Engineer: What surface does this nanobody cover on its target, an integron gene cassette protein from an uncultured Stenotrophomonas?

The target sequence: MELTTEQLQTLRHMLGIDKPDERAPEPYRDHYCASRGDADLDELARIGAVRLYRQCEHYDWYCTTEAGRAAAIASHRKIRLPKPKRIYSMYLHIADVHCGLTFREFLTSPDYADARSAA

The starting nanobody: QVQLQESGGGLVQAGGSLRLSCAASGSISDDYIMGWYRQAPGKEREFVAAINSGGRTKYADSVKGRFTISRDNAKNTVYLQMNSLKPEDTAVYYCAVIDRFDPDAEYWGQGTQVTVSS

Predicted structure:
């Protein structure tokens, strides 16, 4: 299926993964209400990205299909941690196997310059 | 939890106008539908008008051209301007808000009486 940038944004919004996150995306919701005859949701249903699963008197409820959910997850953007946290995390990994390595030594020694840059 | 408070109902002659207000308090998601419903004695509740968080509106055919729904985002308040009122508009008018992500999160006000005399 081909989805526009706007359609992918709608699917991410439905799943609760619409904002960048440092972690892998984890959908935590999959319900979305629209007034009867919503053109955007009708089109998403026509192309197989969402499924109409409940009709109320004047509202329709949708959930994503497996294909729509997978496309939304694949379109999610990750963010990086701030650099100080990345550097400290690298130190902790190295110190785990280098007994006695202090954070000061890690920050200042040329032996760890590549590790600091790779963080 | 959302609490809704309707106001603006009353007695009016046919052809007259009223403006209903619905103030929402508590935590509302950033993606919602707010609407007005009405119930006359002995009848089922019926849809009147709705507006979503993006400003898109929808009206029942029986009120199109006479009623206008609008909102004030700064106050979490929705209005129903009712013009050219008819006796068949007599009912208790309820405000509702629906969280678009949660089919169990539907909130209703206590209702406000509108009576249109001939």

Analyst: It covers strands bearing the target's Y32, C33, Y59 and W61, along with helical H13 and loop residues R29, H31, D38 and H58. Numbering is sequential along each chain, not by antibody convention. All structures and outcomes here are computed, not measured.

Engineer: Call the best design so far the template. Is K58D with I98V an upgrade?

Analyst: Yes, a predicted upgrade, and it becomes the template. In CDR2, K58 hydrogen-bonds to the backbone of target R36, whereas D58 bonds to target H58. In CDR3, the smaller V98 keeps isoleucine's contacts with target Y59 and W61 and adds C33. Binder I33 and Y37 also gain target A34 and E57, respectively. The fit may be closer, but neither substitution is tested alone.

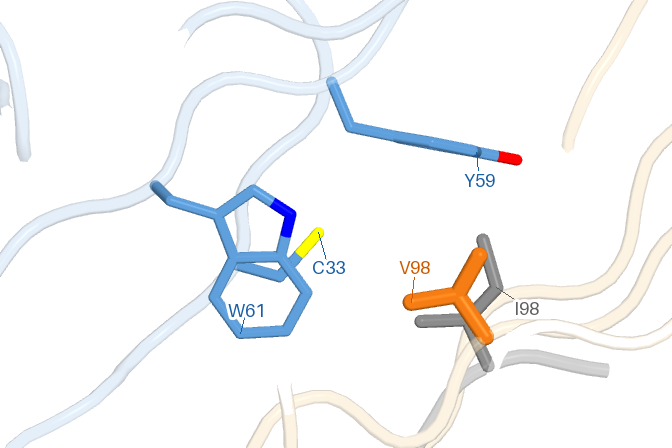
I98V beside target C33, Y59 and W61, with the old side chain gray, the new one orange and target residues blue. These views use one predicted model apiece and draw its polar contacts as dashes; a bond that most other predictions lack is treated as absent in the text.

Engineer: Do D58S, V98T and D99R make it bind better?

Analyst: No, predicted binding is far worse, with no reliable pose. Serine may be too short for target H58, and threonine puts a hydroxyl where valine meets target C33, Y59 and W61. CDR3's D99, which only grazes target W61, also reverses charge.

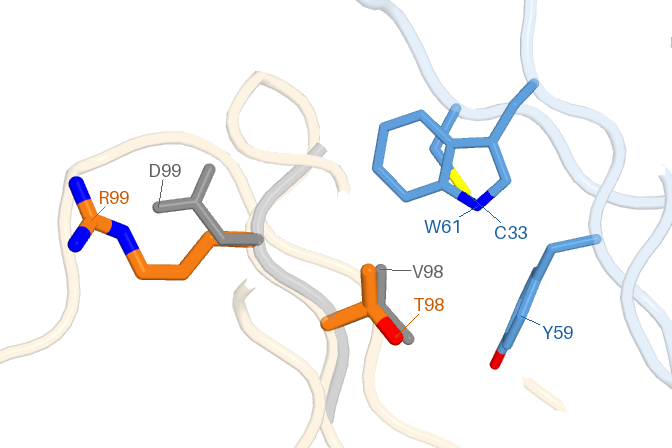
V98T and D99R overlaid on the template's pose, near target C33, Y59 and W61.

Engineer: Does combining D31G, D99E and D102S reduce binding?

Analyst: Yes, sharply, in the prediction, and the pose is uncertain. Glycine removes the CDR1 side chain that hydrogen-bonds to target H13 and Y32. The two CDR3 aspartates only brush target W61, though they might help shape their loop.

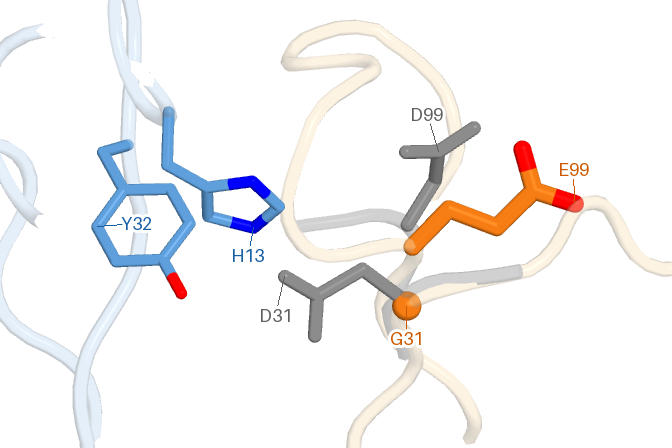
D31G and D99E overlaid on the template's pose, with target H13 and Y32.

Engineer: If I introduce R56H and P103D, does binding go down?

Analyst: Yes, it is predicted to drop steeply. Histidine loses CDR2's salt bridge to target D38. In CDR3, D103 keeps proline's contact with target W61 and gains a hydrogen bond to Y53 and a salt bridge to R54, but leaves H31. The new bonds seemingly cannot offset the losses, which may include proline's rigidity.

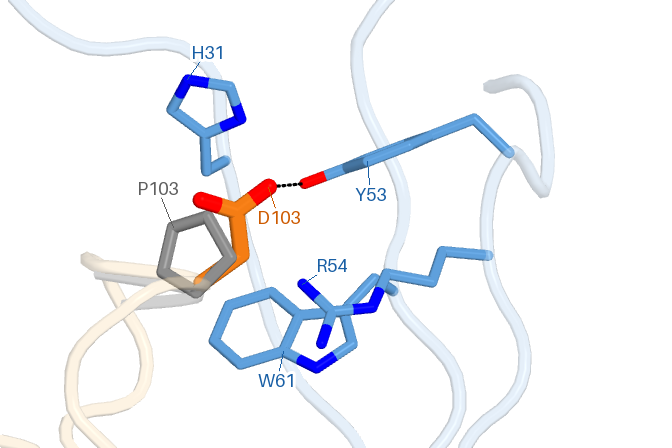
P103D among target H31, Y53, R54 and W61.

Engineer: Is I33T with D102W an upgrade?

Analyst: No, it is a large predicted downgrade, without a dependable pose. CDR1's I33 rests against target A34 and Y59, where threonine offers less nonpolar surface. Tryptophan may also crowd CDR3 where aspartate just reaches target W61.

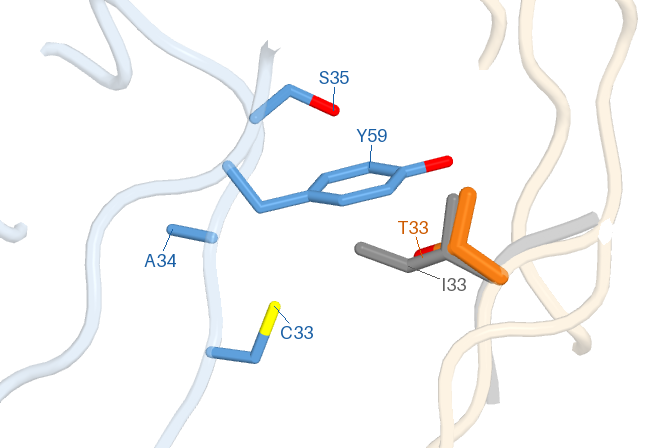
I33T overlaid on the template's pose, near target C33, A34, S35 and Y59.

Engineer: Do G35V, F101S and D102I improve binding?

Analyst: No, computed binding is much worse, and the mutant has no trustworthy placement. Serine removes the CDR3 ring lying against target H13, R29 and Y32. Binder G35 has no lasting target contact and D102 very little, so branched replacements there might disturb the nanobody itself.

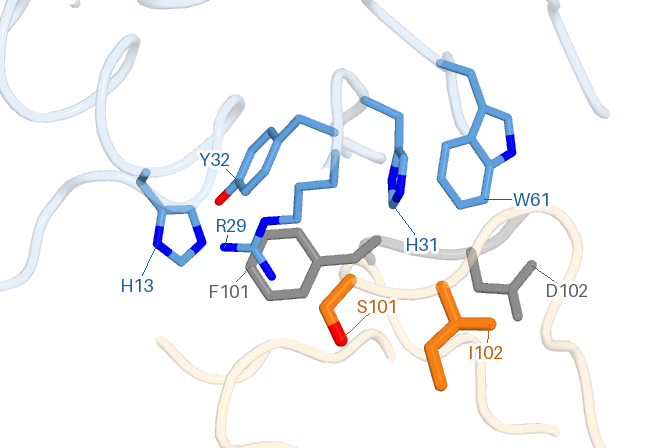
F101S and D102I with target H13, R29, H31, Y32 and W61.

Engineer: Does D31I with P103Y reduce binding?

Analyst: Yes, the predicted loss is large, and no convincing pose emerges. Isoleucine cannot make aspartate's hydrogen bonds to target H13 and Y32, while tyrosine may be too bulky for proline's place against target H31 and W61.

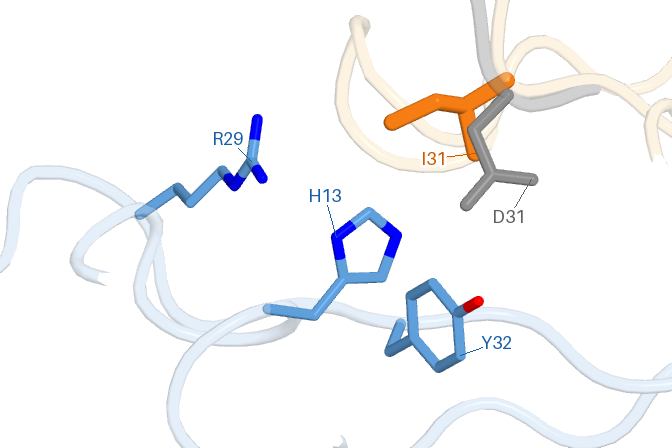
D31I overlaid on the template's pose, near target H13, R29 and Y32.

Engineer: If I introduce R56K and F101L, does binding go down?

Analyst: No, predicted binding goes up, and this mutant becomes the template. Lysine preserves the salt bridge to target D38, and leucine touches target H13, R29 and Y32 just as phenylalanine does. An aromatic ring thus seems unnecessary, though the unchanged partners don't explain the gain.

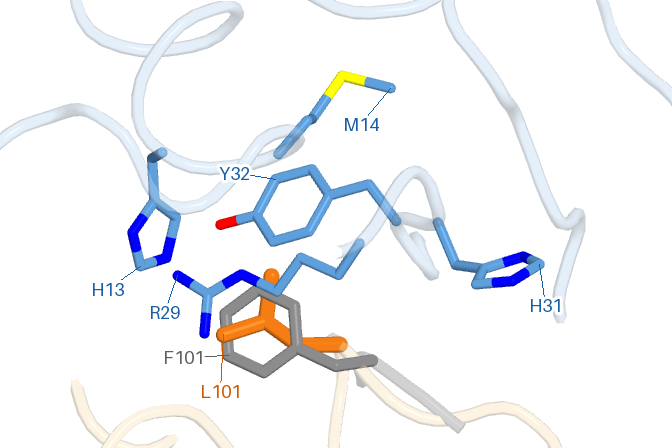
F101L beside target H13, M14, R29, H31 and Y32.

Engineer: Is D31F with D102S an upgrade?

Analyst: No, it is a severe downgrade in the model, with the pose unresolved. Phenylalanine adds bulk and gives up the hydrogen bonds to target H13 and Y32. Serine removes a CDR3 charge near target W61, which could also contribute.

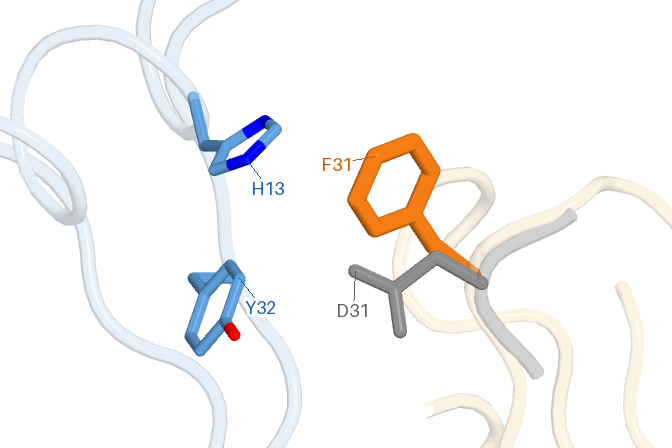
D31F beside target H13 and Y32.

Engineer: Do R100E and P103V make it bind better?

Analyst: No, it is expected to bind far worse, and no firm pose is found. CDR3's R100 lies against target Y32 and C33 and hydrogen-bonds to the C33 backbone, partly through its own backbone. Glutamate's side chain cannot donate such a bond, and replacing proline may loosen the loop at target H31 and W61.

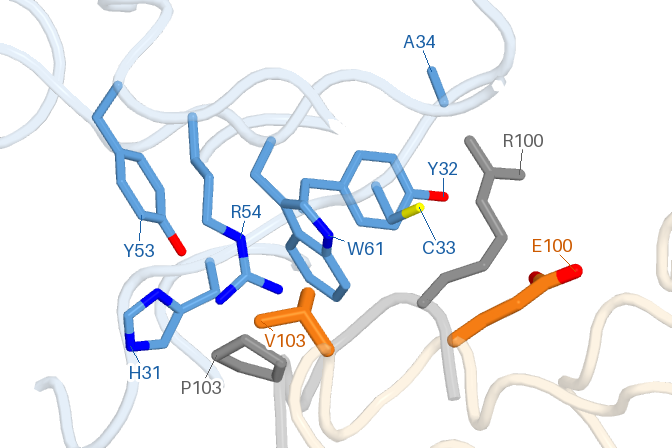
R100E and P103V overlaid on the template's pose, with target H31, Y32, C33, A34, Y53, R54 and W61.

Engineer: Does combining I33A, G54Y and D58K reduce binding?

Analyst: Yes, predicted binding falls greatly. Alanine loses target Y59, and binder V98 loses target W61. The restored lysine trades target H58 for S35 and the R36 backbone. In CDR2, Y54 only skims target H13 and Y32, where glycine has no stable contact. Lost hydrophobic packing is a plausible cause.

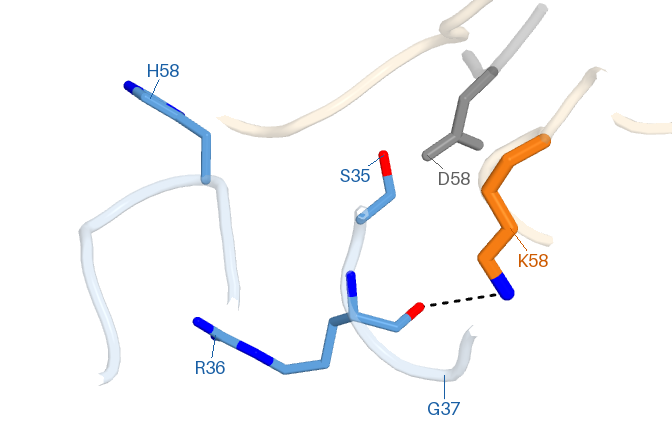
D58K near target S35, R36, G37 and H58.

Engineer: If I introduce D31S, K56Y and D99Y, does binding go down?

Analyst: Yes, the model shows a steep drop and no reliable pose. Tyrosine at 56 cannot form the salt bridge to target D38, and serine may not span target H13 and Y32 as aspartate does. D99Y adds bulk near target W61.

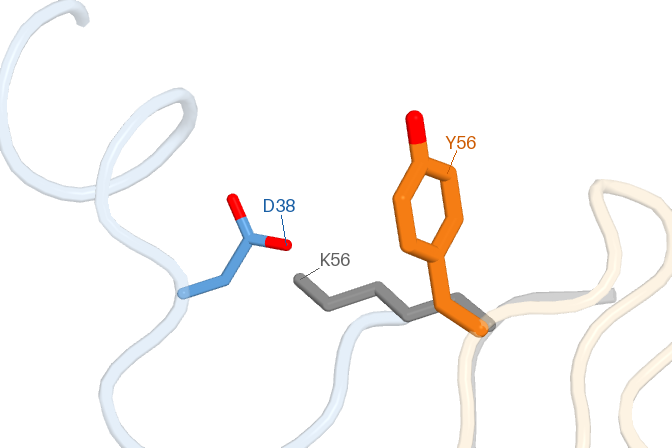
K56Y overlaid on the template's pose, near target D38.

Engineer: Is the mutant with S29H, Y32N and A105G an upgrade?

Analyst: Yes, a predicted upgrade, so it is the new template. In CDR1, H29 lightly touches target H13 and R29, where serine makes no steady contact. Binder positions 32 in CDR1 and 105 in CDR3 have no persistent partner before or after, and framework Y37 loses its hydrogen bond to target Y59. These contacts hardly explain the gain; loop shape might.

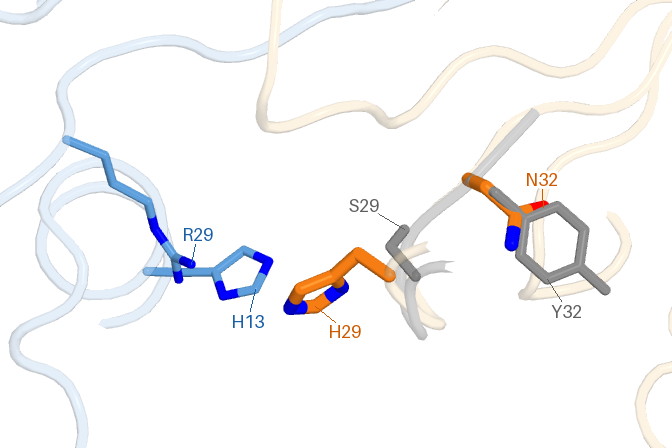
S29H and Y32N with target H13 and R29.

Engineer: Do I33K, D58S and L101D improve binding?

Analyst: No, predicted binding is far weaker, with an uncertain pose. Charges replace two hydrophobic side chains, one against target A34 and Y59, the other against target H13, R29 and Y32. Burying them is probably costly, and serine may lose the bond to target H58.

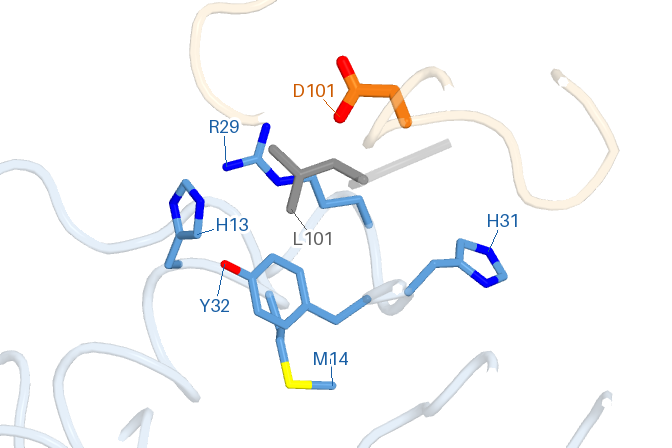
L101D overlaid on the template's pose, near target H13, M14, R29, H31 and Y32.

Engineer: Does R100K with L101P reduce binding?

Analyst: Yes, heavily, by prediction, and the mutant has no credible placement. Lysine keeps the charge but has fewer hydrogen-bond donors than arginine. Proline replaces leucine's packing on target H13, R29 and Y32 and may bend the neighboring backbone away from target C33.

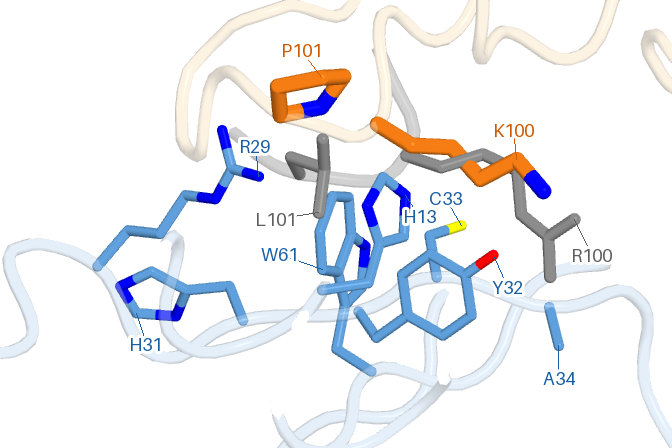
L101P and R100K overlaid on the template's pose, with target H13, R29, H31, Y32, C33, A34 and W61.

Engineer: If I introduce D58H and L101A, does binding go down?

Analyst: Yes, computed binding drops a long way. The new histidine touches target S35 instead of bonding to target H58. Alanine keeps target H13 but loses R29 and Y32, suggesting it is too small. Binder V98 also loses target W61, and binder Y37 regaining its bond to target Y59 does not compensate.

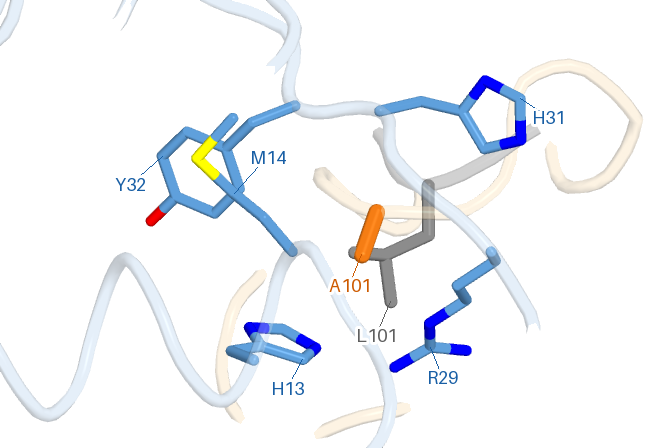
L101A beside target H13, M14, R29, H31 and Y32.

Engineer: Is I33V with L101I an upgrade?

Analyst: No, it is a large predicted downgrade, with no dependable pose. Both substitutions stay hydrophobic, but valine shortens the reach toward target A34 and Y59, and isoleucine branches nearer the backbone than leucine, beside target H13, R29 and Y32. Shape appears to matter at one or both sites.

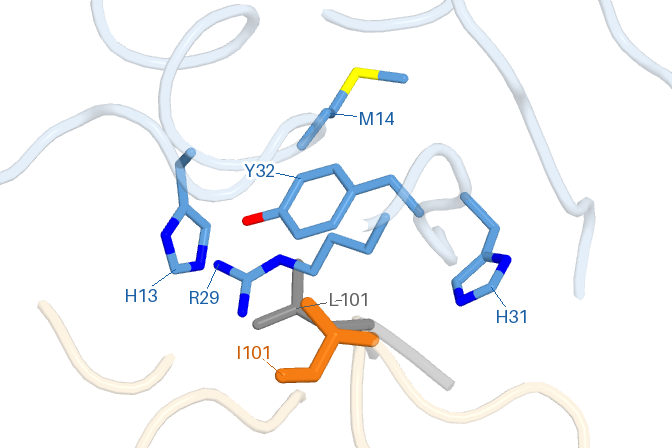
L101I beside target H13, M14, R29, H31 and Y32.

Engineer: Which design comes out best?

Analyst: The one carrying S29H, Y32N, R56K, K58D, I98V, F101L and A105G. It is predicted to bind far better than the start, with a confidently modelled interface.

Its sequence: QVQLQESGGGLVQAGGSLRLSCAASGSIHDDNIMGWYRQAPGKEREFVAAINSGGKTDYADSVKGRFTISRDNAKNTVYLQMNSLKPEDTAVYYCAVVDRLDPDGEYWGQGTQVTVSS

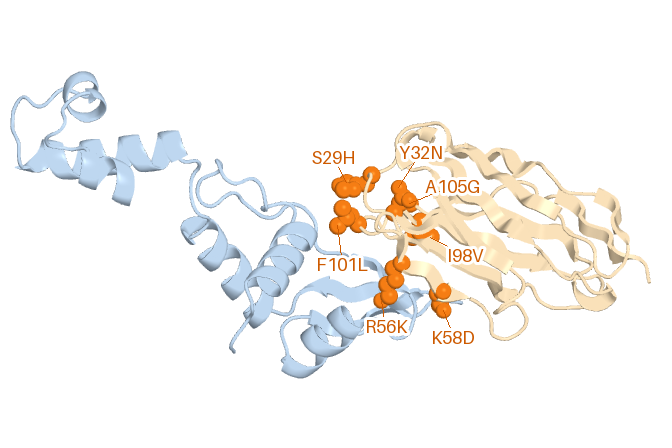
The final complex, with the target pale blue, the binder pale orange and side chains that differ from the start as orange spheres.

Engineer: So what does this target want from a binder?

Analyst: The predictions favor well-fitted nonpolar side chains: binder I33 on target A34 and Y59, V98 on target C33, Y59 and W61, L101 on target H13, R29 and Y32, and P103 on target H31 and W61. Binder R100 ties CDR3 to the target's C33 backbone.

Around these, they favor binder D31 bonding to target H13 and Y32, a positive residue at 56 facing target D38, and D58 bonding to target H58. In the framework, Y37 and R45 meet target E57, and F47 rests on target H58.

They disfavor polar or undersized replacements at the packing positions and the loss of those polar partnerships. Every mutant altering binder D99 or D102 also fares poorly, despite their scant contact. Since substitutions always come in groups, these preferences remain inferences.